Substitutions in a minibinder against Cyclonatronum MazF

The target, the MazF toxin from Cyclonatronum: MFKGDIVLIPLSYPNRSDDKMKLVPALILSEDDGAVTVSFISTNTEEQEPCDLILHPKKGNGLKVRSVVRLNKIITIEKSFMLGRLGTLSTREMRELNLRLLELFDLAL

The starting binder, 76 residues long: MKLFFQDGDLADEGDGLIIATDENGDLWVFQYDPEGDELWQLRLEPGEFDLKEEPVEDEETRERVKRQRERLRARQ

Co-folded model of the target and the binder:
């Protein structure tokens, strides 16, 4: 699994009374020996934020509907928690991701 | 088959994935493609990491999943 992979991860929300794990799609931003850092993916495009990366459905990325990557919503989780890969970003989508990350972290002048 | 759907929450999950467990506790992951009105289930084969798509042909299952999708959309 690598940066640009779209994966299913388990997520537990602290405010949920039922304490159930939820499966959510996420985009891998980076990885190291035992962990991956990811951003959440949503199909709720009505509430877009400046840091969102828009993804259109493609066979390669595994998405069926127009989606947004919430680049400002980031977590790091163990690789063993990954449940499977939906797809991976194209070269063009990867370039757009990198531009958004530079902007998010104020690395672009 | 009896499906118990995952509820949406603060993660803005939307209607991109519809997730359920059945009465045996087995996990079901669905994707709906509105362009062709196609419902896919995602499976992970033993030893694999890439999820595989299979079409959902059962009309009862399709109707239940589409109803859940509409509930998720109404919450957006």
């Amino acid at each position: 699994m690598f940066k640009g992979d779209i994966v299913l991860i388990p997520l537990s929300y602290p405010n949920r009374s039922d304490d159930k794990m939820k499966l959510v799609p996420a985009l891998i931003l980076s990885e190291d020996d035992g962990a991956v850092t990811v951003s959440f993916i949503s199909t709720n495009t009505e509430e877009q934020e400046p840091c969102d990366l828009i993804l259109h459905p493609k066979k390669g990325n595994g998405l069926k509907v127009r989606s947004v990557v919430r680049l400002n919503k980031i977590i790091t989780i163990e690789k063993s928690f990954m449940l499977g890969r939906l797809g991976t970003l194209s070269t063009r989508e990867m370039r757009e991701l990198n531009l958004r990350l530079l902007e998010l972290f104020d690395l672009a002048l | 088959m009896k499906l118990f759907f995952q509820d949406g929450d603060l993660a803005d999950e939307g209607d991109g994935l519809i997730i359920a467990t059945d009465e045996n506790g087995d996990l079901w992951v669905f994707q709906y493609d509105p362009e062709g009105d196609e419902l896919w289930q995602l499976r992970l084969e033993p030893g694999e990491f890439d999820l595989k798509e299979e079409p959902v042909e059962d009309e009862e299952t399709r109707e239940r999943v589409k109803r859940q999708r509409e509930r998720l959309r109404a919450r957006q």

The site spans several target strands and loops. Binder F49 and L51 lie along target G84 to L86, pairing their backbones with R85, while binder I19 and L27 rest on target L23. Binder Q31, D33 and E53 gather around target K64, and binder D15 and Q76 reach target T43 and N44.

All structures and binding effects here come from computation, not measurement. Each variant is built on and compared with the parent sequence, meaning the best design so far.

1. Q: Would you expect D9F/E13R/Q31M/F49V to push affinity up or down? A: Far down, by prediction. No reliable pose emerges, so the new contacts are unknown. In the parent, D9 and Q31 hydrogen-bond to target Y13 and the G62 backbone, and F49 covers target M1, V7 and M82. The replacements lack those polar groups and that broad ring, but the blame cannot be divided.

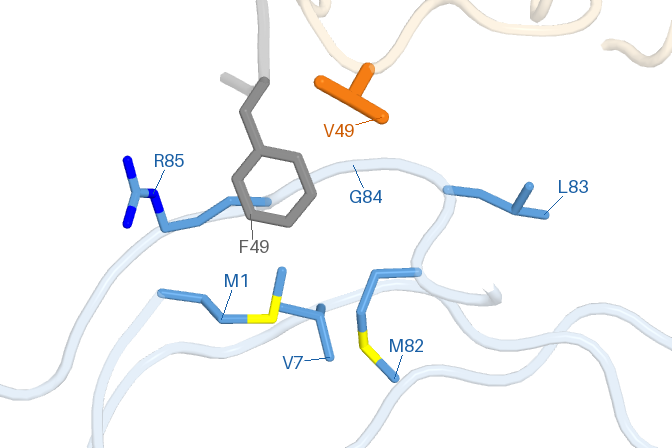
F49V overlaid on the parent's pose near target M1, V7, M82 and R85, with the old side chain gray, the new one orange and target residues blue. Dashes in these pictures mark polar contacts in a single prediction; the text follows the consensus of the predictions, so the two can differ.

2. Q: Is F49I/L51V predicted to be a stronger or weaker binder than the parent? A: Much weaker. Both positions keep only their packing against target R85, losing the backbone pairing and the surrounding nonpolar contacts, including target V7 and L8. These compact, beta-branched side chains probably lack the reach to cover the patch.

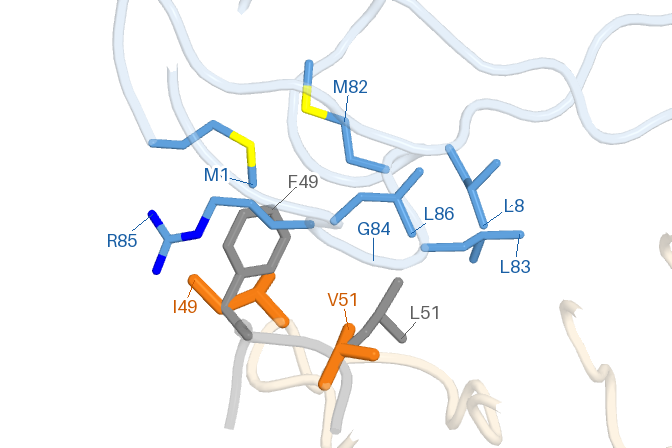
F49I/L51V beside target M1, L8 and M82 to L86.

3. Q: Gain, loss or no change from A11G/D33E/L44M/E53L? A: A large predicted loss, with no dependable model of the complex. A11 and L44 have little contact in the parent, whereas D33 lies against target K64 and E53 forms a salt bridge with it. Leucine cannot pair with that charge, which may contribute.

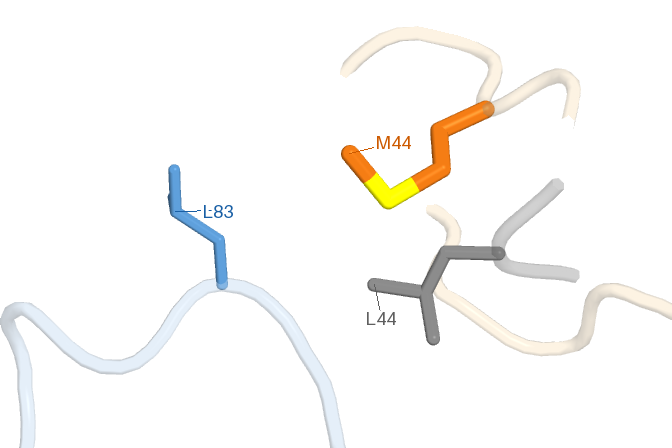
L44M overlaid on the parent's pose beside target L83.

4. Q: Which way do you think L10H/D50Y moves affinity? A: Sharply down in the prediction, and the binder's placement becomes uncertain. L10 only grazes target Y13 in the parent, but D50 forms a salt bridge with target R85. Losing that acid is a plausible cost, though histidine may also matter.

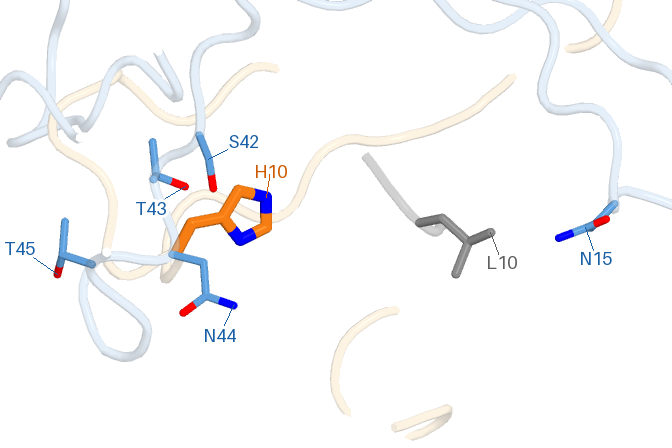
L10H overlaid on the parent's pose near target N15 and S42 to T45.

5. Q: Should D7Q/Q31Y/D33E/Q76T bind more strongly or more weakly than the parent? A: Much more weakly, as modelled, without a trustworthy pose. In the parent, Q31 bonds to the target G62 backbone and joins D33 against target K64, while Q76 touches target N44. A rigid tyrosine may be a poor stand-in for the flexible amide at 31, but it is not tested alone.

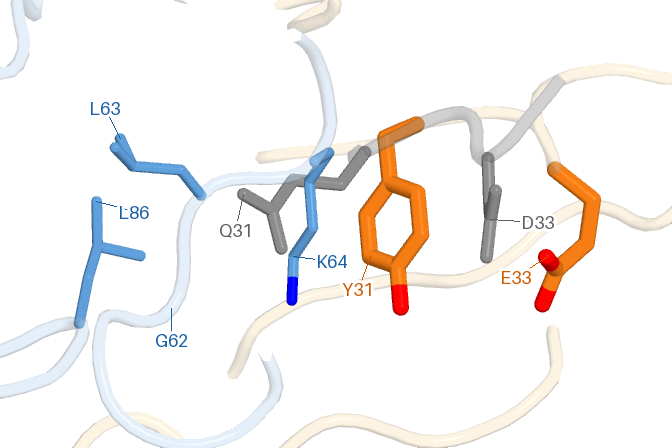
Q31Y/D33E near target G62, L63, K64 and L86.

6. Q: Does E13D/L51V bring a gain, a loss or no change? A: A predicted loss. D13 makes new hydrogen bonds to target T43 and N44, although binder D15 gives up its own to T43. V51 keeps the backbone pairing with target R85 but no longer reaches target L8, and binder F49 slips off target V7. Thinner nonpolar packing seems to outweigh the polar additions.

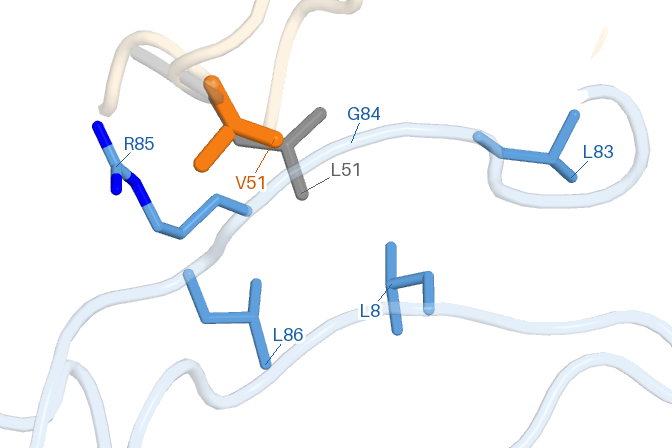
L51V beside target L8 and L83 to L86.

7. Q: In your opinion, does F49Y/Q76M raise or lower affinity? A: It raises predicted affinity, and this variant becomes the parent sequence. Y49 keeps a ring against target M1, V7 and R85 and adds a hydrogen bond to target D5, while leaving target M82 and G84. M76 meets target N44 as glutamine did, and binder L17 gains packing with target L8 and V24. Either substitution could be responsible.

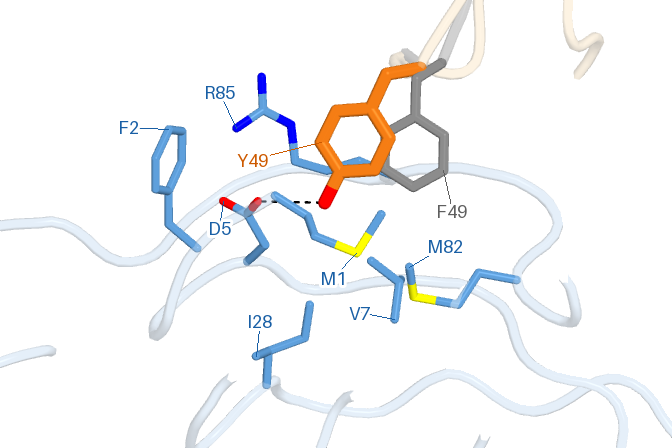
F49Y among target M1, D5, V7, M82 and R85.

8. Q: Is D7Q/G16R/D33W/L44I a stronger or weaker binder than its parent? A: Much weaker, by prediction. R16 bonds to target T43, and W33 spreads across target T43, K64 and V65. However, position 7 loses its backbone bond to target K22, and binder D12 its salt bridge to target K73. The added bulk may disturb the neighboring binder loop, though the contacts hardly explain so large a drop.

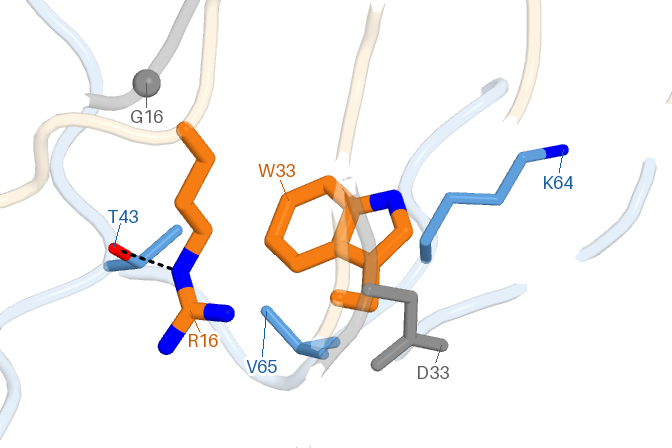
D33W/G16R near target T43, K64 and V65, with the parent overlaid on the variant's pose.

9. Q: Gain, loss or no change from D9Y/G14L/L17I/L44P? A: A heavy computed loss, leaving no credible pose. The parent's D9 forms a salt bridge with target R16, and its L17 sits on target L8, V24 and P25. Tyrosine removes the charge, while replacing a glycine and introducing a proline could both strain binder loops.

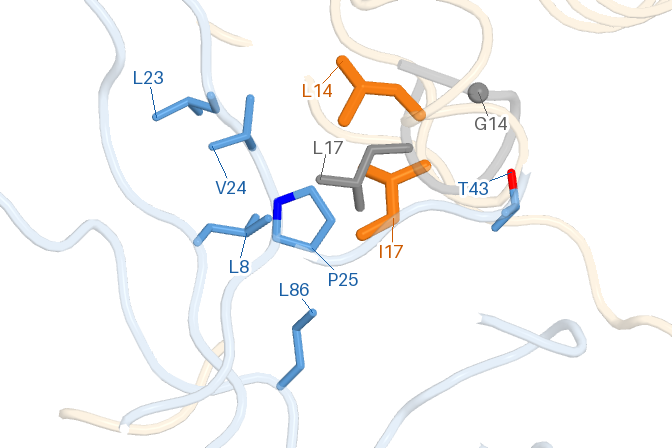
L17I/G14L near target L8, L23 to P25 and T43.

10. Q: Would you say Y49W/M76T pushes affinity up or down? A: Down, in the model. W49 covers much the same surface as the original phenylalanine but lacks tyrosine's bond to target D5. The shorter T76 loses steady contact with target N44, and binder L17 leaves target V24. Since position 49 remains well packed, lost reach at 76 may be part of the cost.

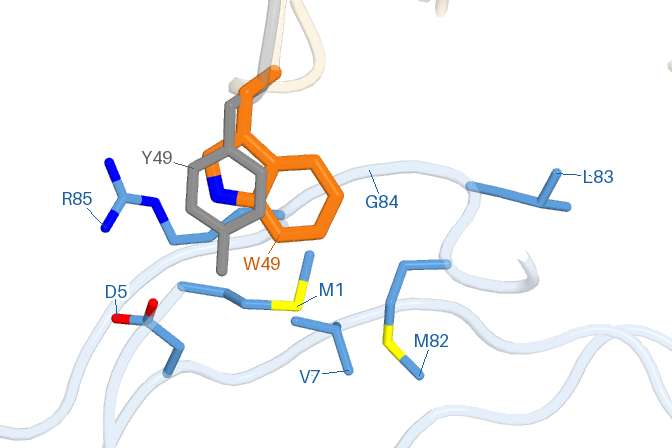
Y49W among target M1, D5, V7, M82 and R85.

11. Q: Is L10P/I19M/L51Q/E53L expected to bind more strongly or more weakly? A: Far more weakly, and in a shifted pose. Q51 keeps its backbone pairing but loses packing with target L8, R85 and L86, suggesting that a polar side chain suits this patch poorly. L53 touches target K64 without the salt bridge, and P10 leaves target Y13. Extra contact between M19 and target K22 does not compensate.

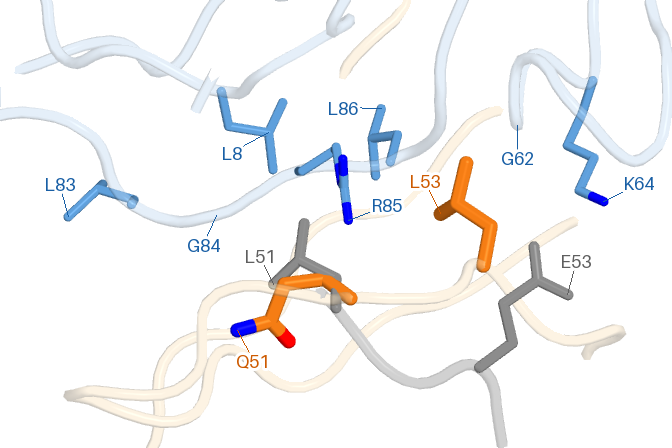
L51Q/E53L near target L8, K64 and G84 to L86.

12. Q: Is L10M/Q31S a gain, a loss or neither? A: A large predicted loss, with no binding arrangement that can be trusted. In the parent, L10 rests on target Y13, and Q31 bonds to the target G62 backbone while lying against target K64. Serine is probably too short for that role, although methionine could share the blame.

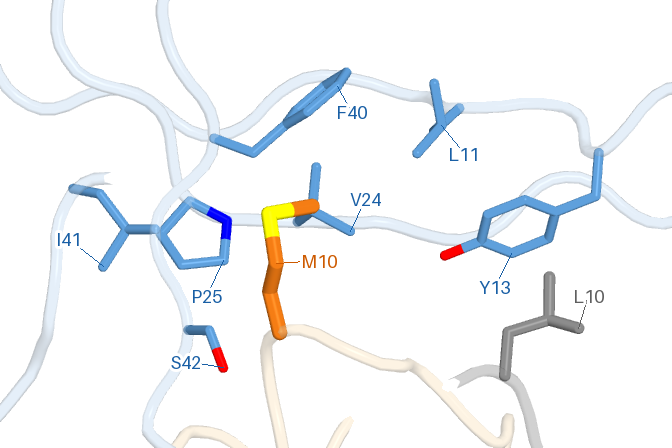
L10M overlaid on the parent's pose near target L11, Y13, V24 and P25.

13. Q: What is your view of Q6R/D12P/Y49F/L51W, affinity up or down? A: Up, by prediction, making this the new parent sequence. W51 keeps leucine's contacts, adds target L83 and hydrogen-bonds to the target G84 backbone. F49 trades the bond to target D5 for packing on target M82 and G84. R6 has no steady contact, and P12 gives up salt bridges to target R70 and K73. The pose shifts, with binder D9 and L10 bonding to the backbone of target M21, and binder A11 to that of target L23. Proline may help set this loop's shape, but no substitution can be credited alone.

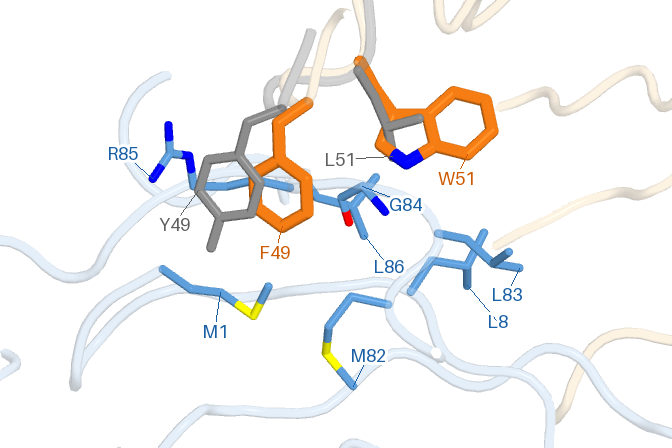
Y49F/L51W against target M1, L8 and M82 to L86.

14. Q: Is Q31I/M76T a stronger or weaker binder than this parent? A: Much weaker, as computed. I31 still touches target K64 but has no polar group for the target G62 backbone, and T76 falls away from target T43 and N44. The binder moves, losing its backbone bonds to target M21 and L23. New salt bridges from binder E13 to target R70 and K73 evidently do not make up for this.

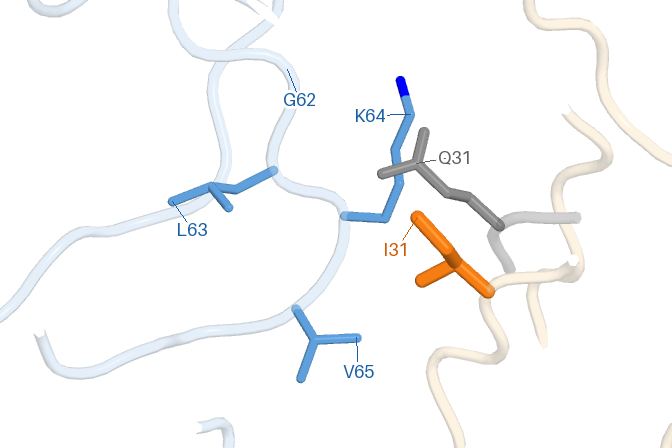
Q31I beside target G62 to V65.

15. Q: Gain, loss or no change from G16I/W51V? A: A steep predicted loss, and the pose is unresolved. Valine has neither tryptophan's reach across target L8 and L83 to L86 nor its ring NH, which fits the earlier valine variants. Isoleucine may also restrict the binder loop near target T43.

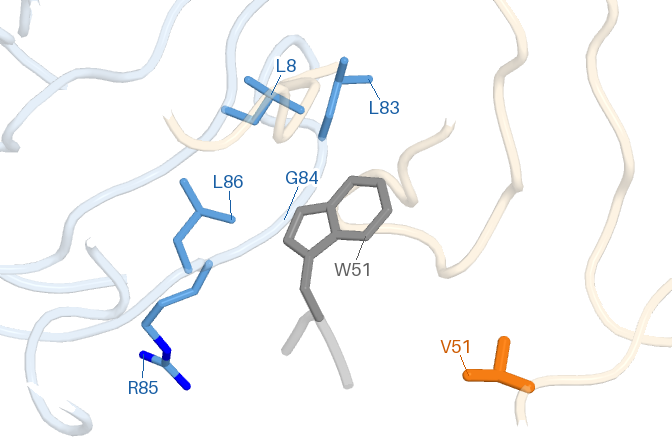
W51V overlaid on the parent's pose near target L8 and L83 to L86.

16. Q: Do you expect G16P/P34A/L44K/W51M to move affinity up or down? A: Well down, according to the model. M51 keeps contact with target G84 and R85 but loses target L8, L83 and L86, along with the hydrogen bond to G84. K44 settles against target L83 and G84, while P16 and A34 contribute little contact. The pose shifts and the backbone bonds to target M21 and L23 disappear. A flexible chain seems a poor replacement for the broad ring.

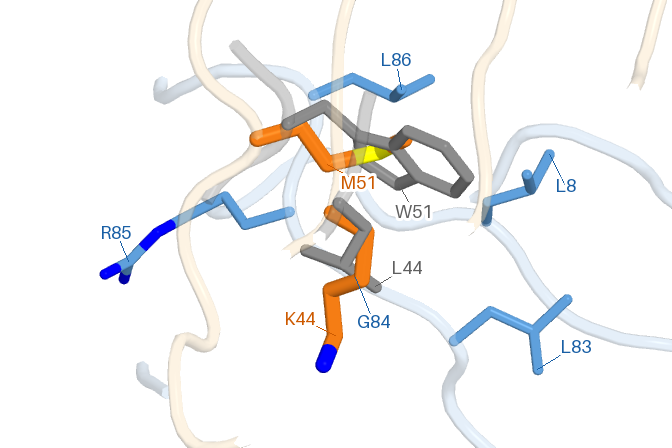
W51M/L44K beside target L8 and L83 to L86.

17. Q: Should L10I/E53N be a stronger or weaker binder than the parent? A: Much weaker in prediction, with no convincing pose. The parent's L10 pairs with the target M21 backbone and rests on target L23, a fit that beta branching might upset. Asparagine also removes the charge facing target K64, so either change could be costly.

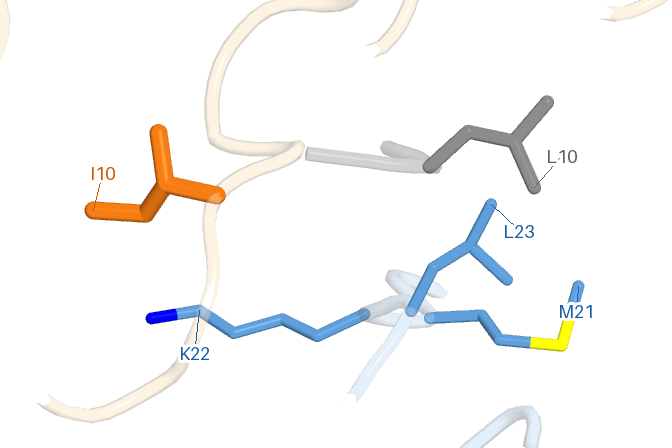
L10I overlaid on the parent's pose beside target M21, K22 and L23.

The best design overall is variant 13, which differs from the start by Q6R/D12P/L51W/Q76M. Its interface is modelled with confidence, and it is predicted to bind far better than the starting binder.

Its sequence: MKLFFRDGDLAPEGDGLIIATDENGDLWVFQYDPEGDELWQLRLEPGEFDWKEEPVEDEETRERVKRQRERLRARM

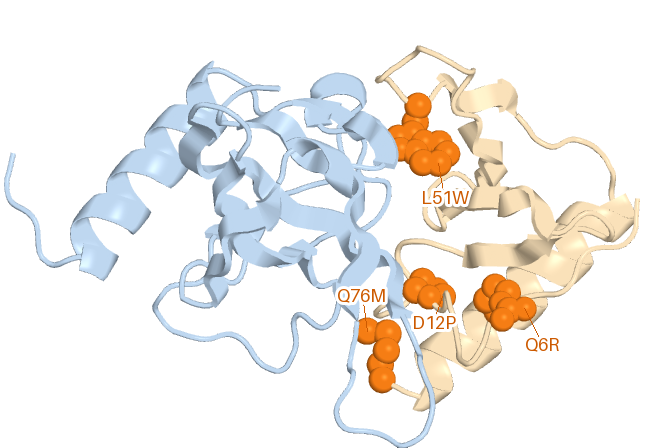
The final complex, with the target pale blue, the binder pale orange and side chains that differ from the start as orange spheres.

What does this target want from a binder? The predictions favor broad side chains over the patch formed by target V7, L8 and M82 to L86: phenylalanine or tyrosine at binder 49 and tryptophan at 51, both pairing their backbones with target R85. They favor acids at binder 50 and 53, facing target R85 and K64, and glutamine at 31 to reach the target G62 backbone. The best model also pairs binder residues 9 to 11 with the backbone of target M21 to L23, has proline at 12, covers target L23 with binder L10, I19 and L27, and extends methionine at 76 toward target T43 and N44.

The predictions disfavor variants with smaller or beta-branched side chains at binder 49 and 51, a polar residue at 51, threonine at 76, neutral residues at 50 or 53, or replacements for L10, Q31 and the glycines at 14 and 16. Every substitution here comes with others, so these preferences are inferred from combinations.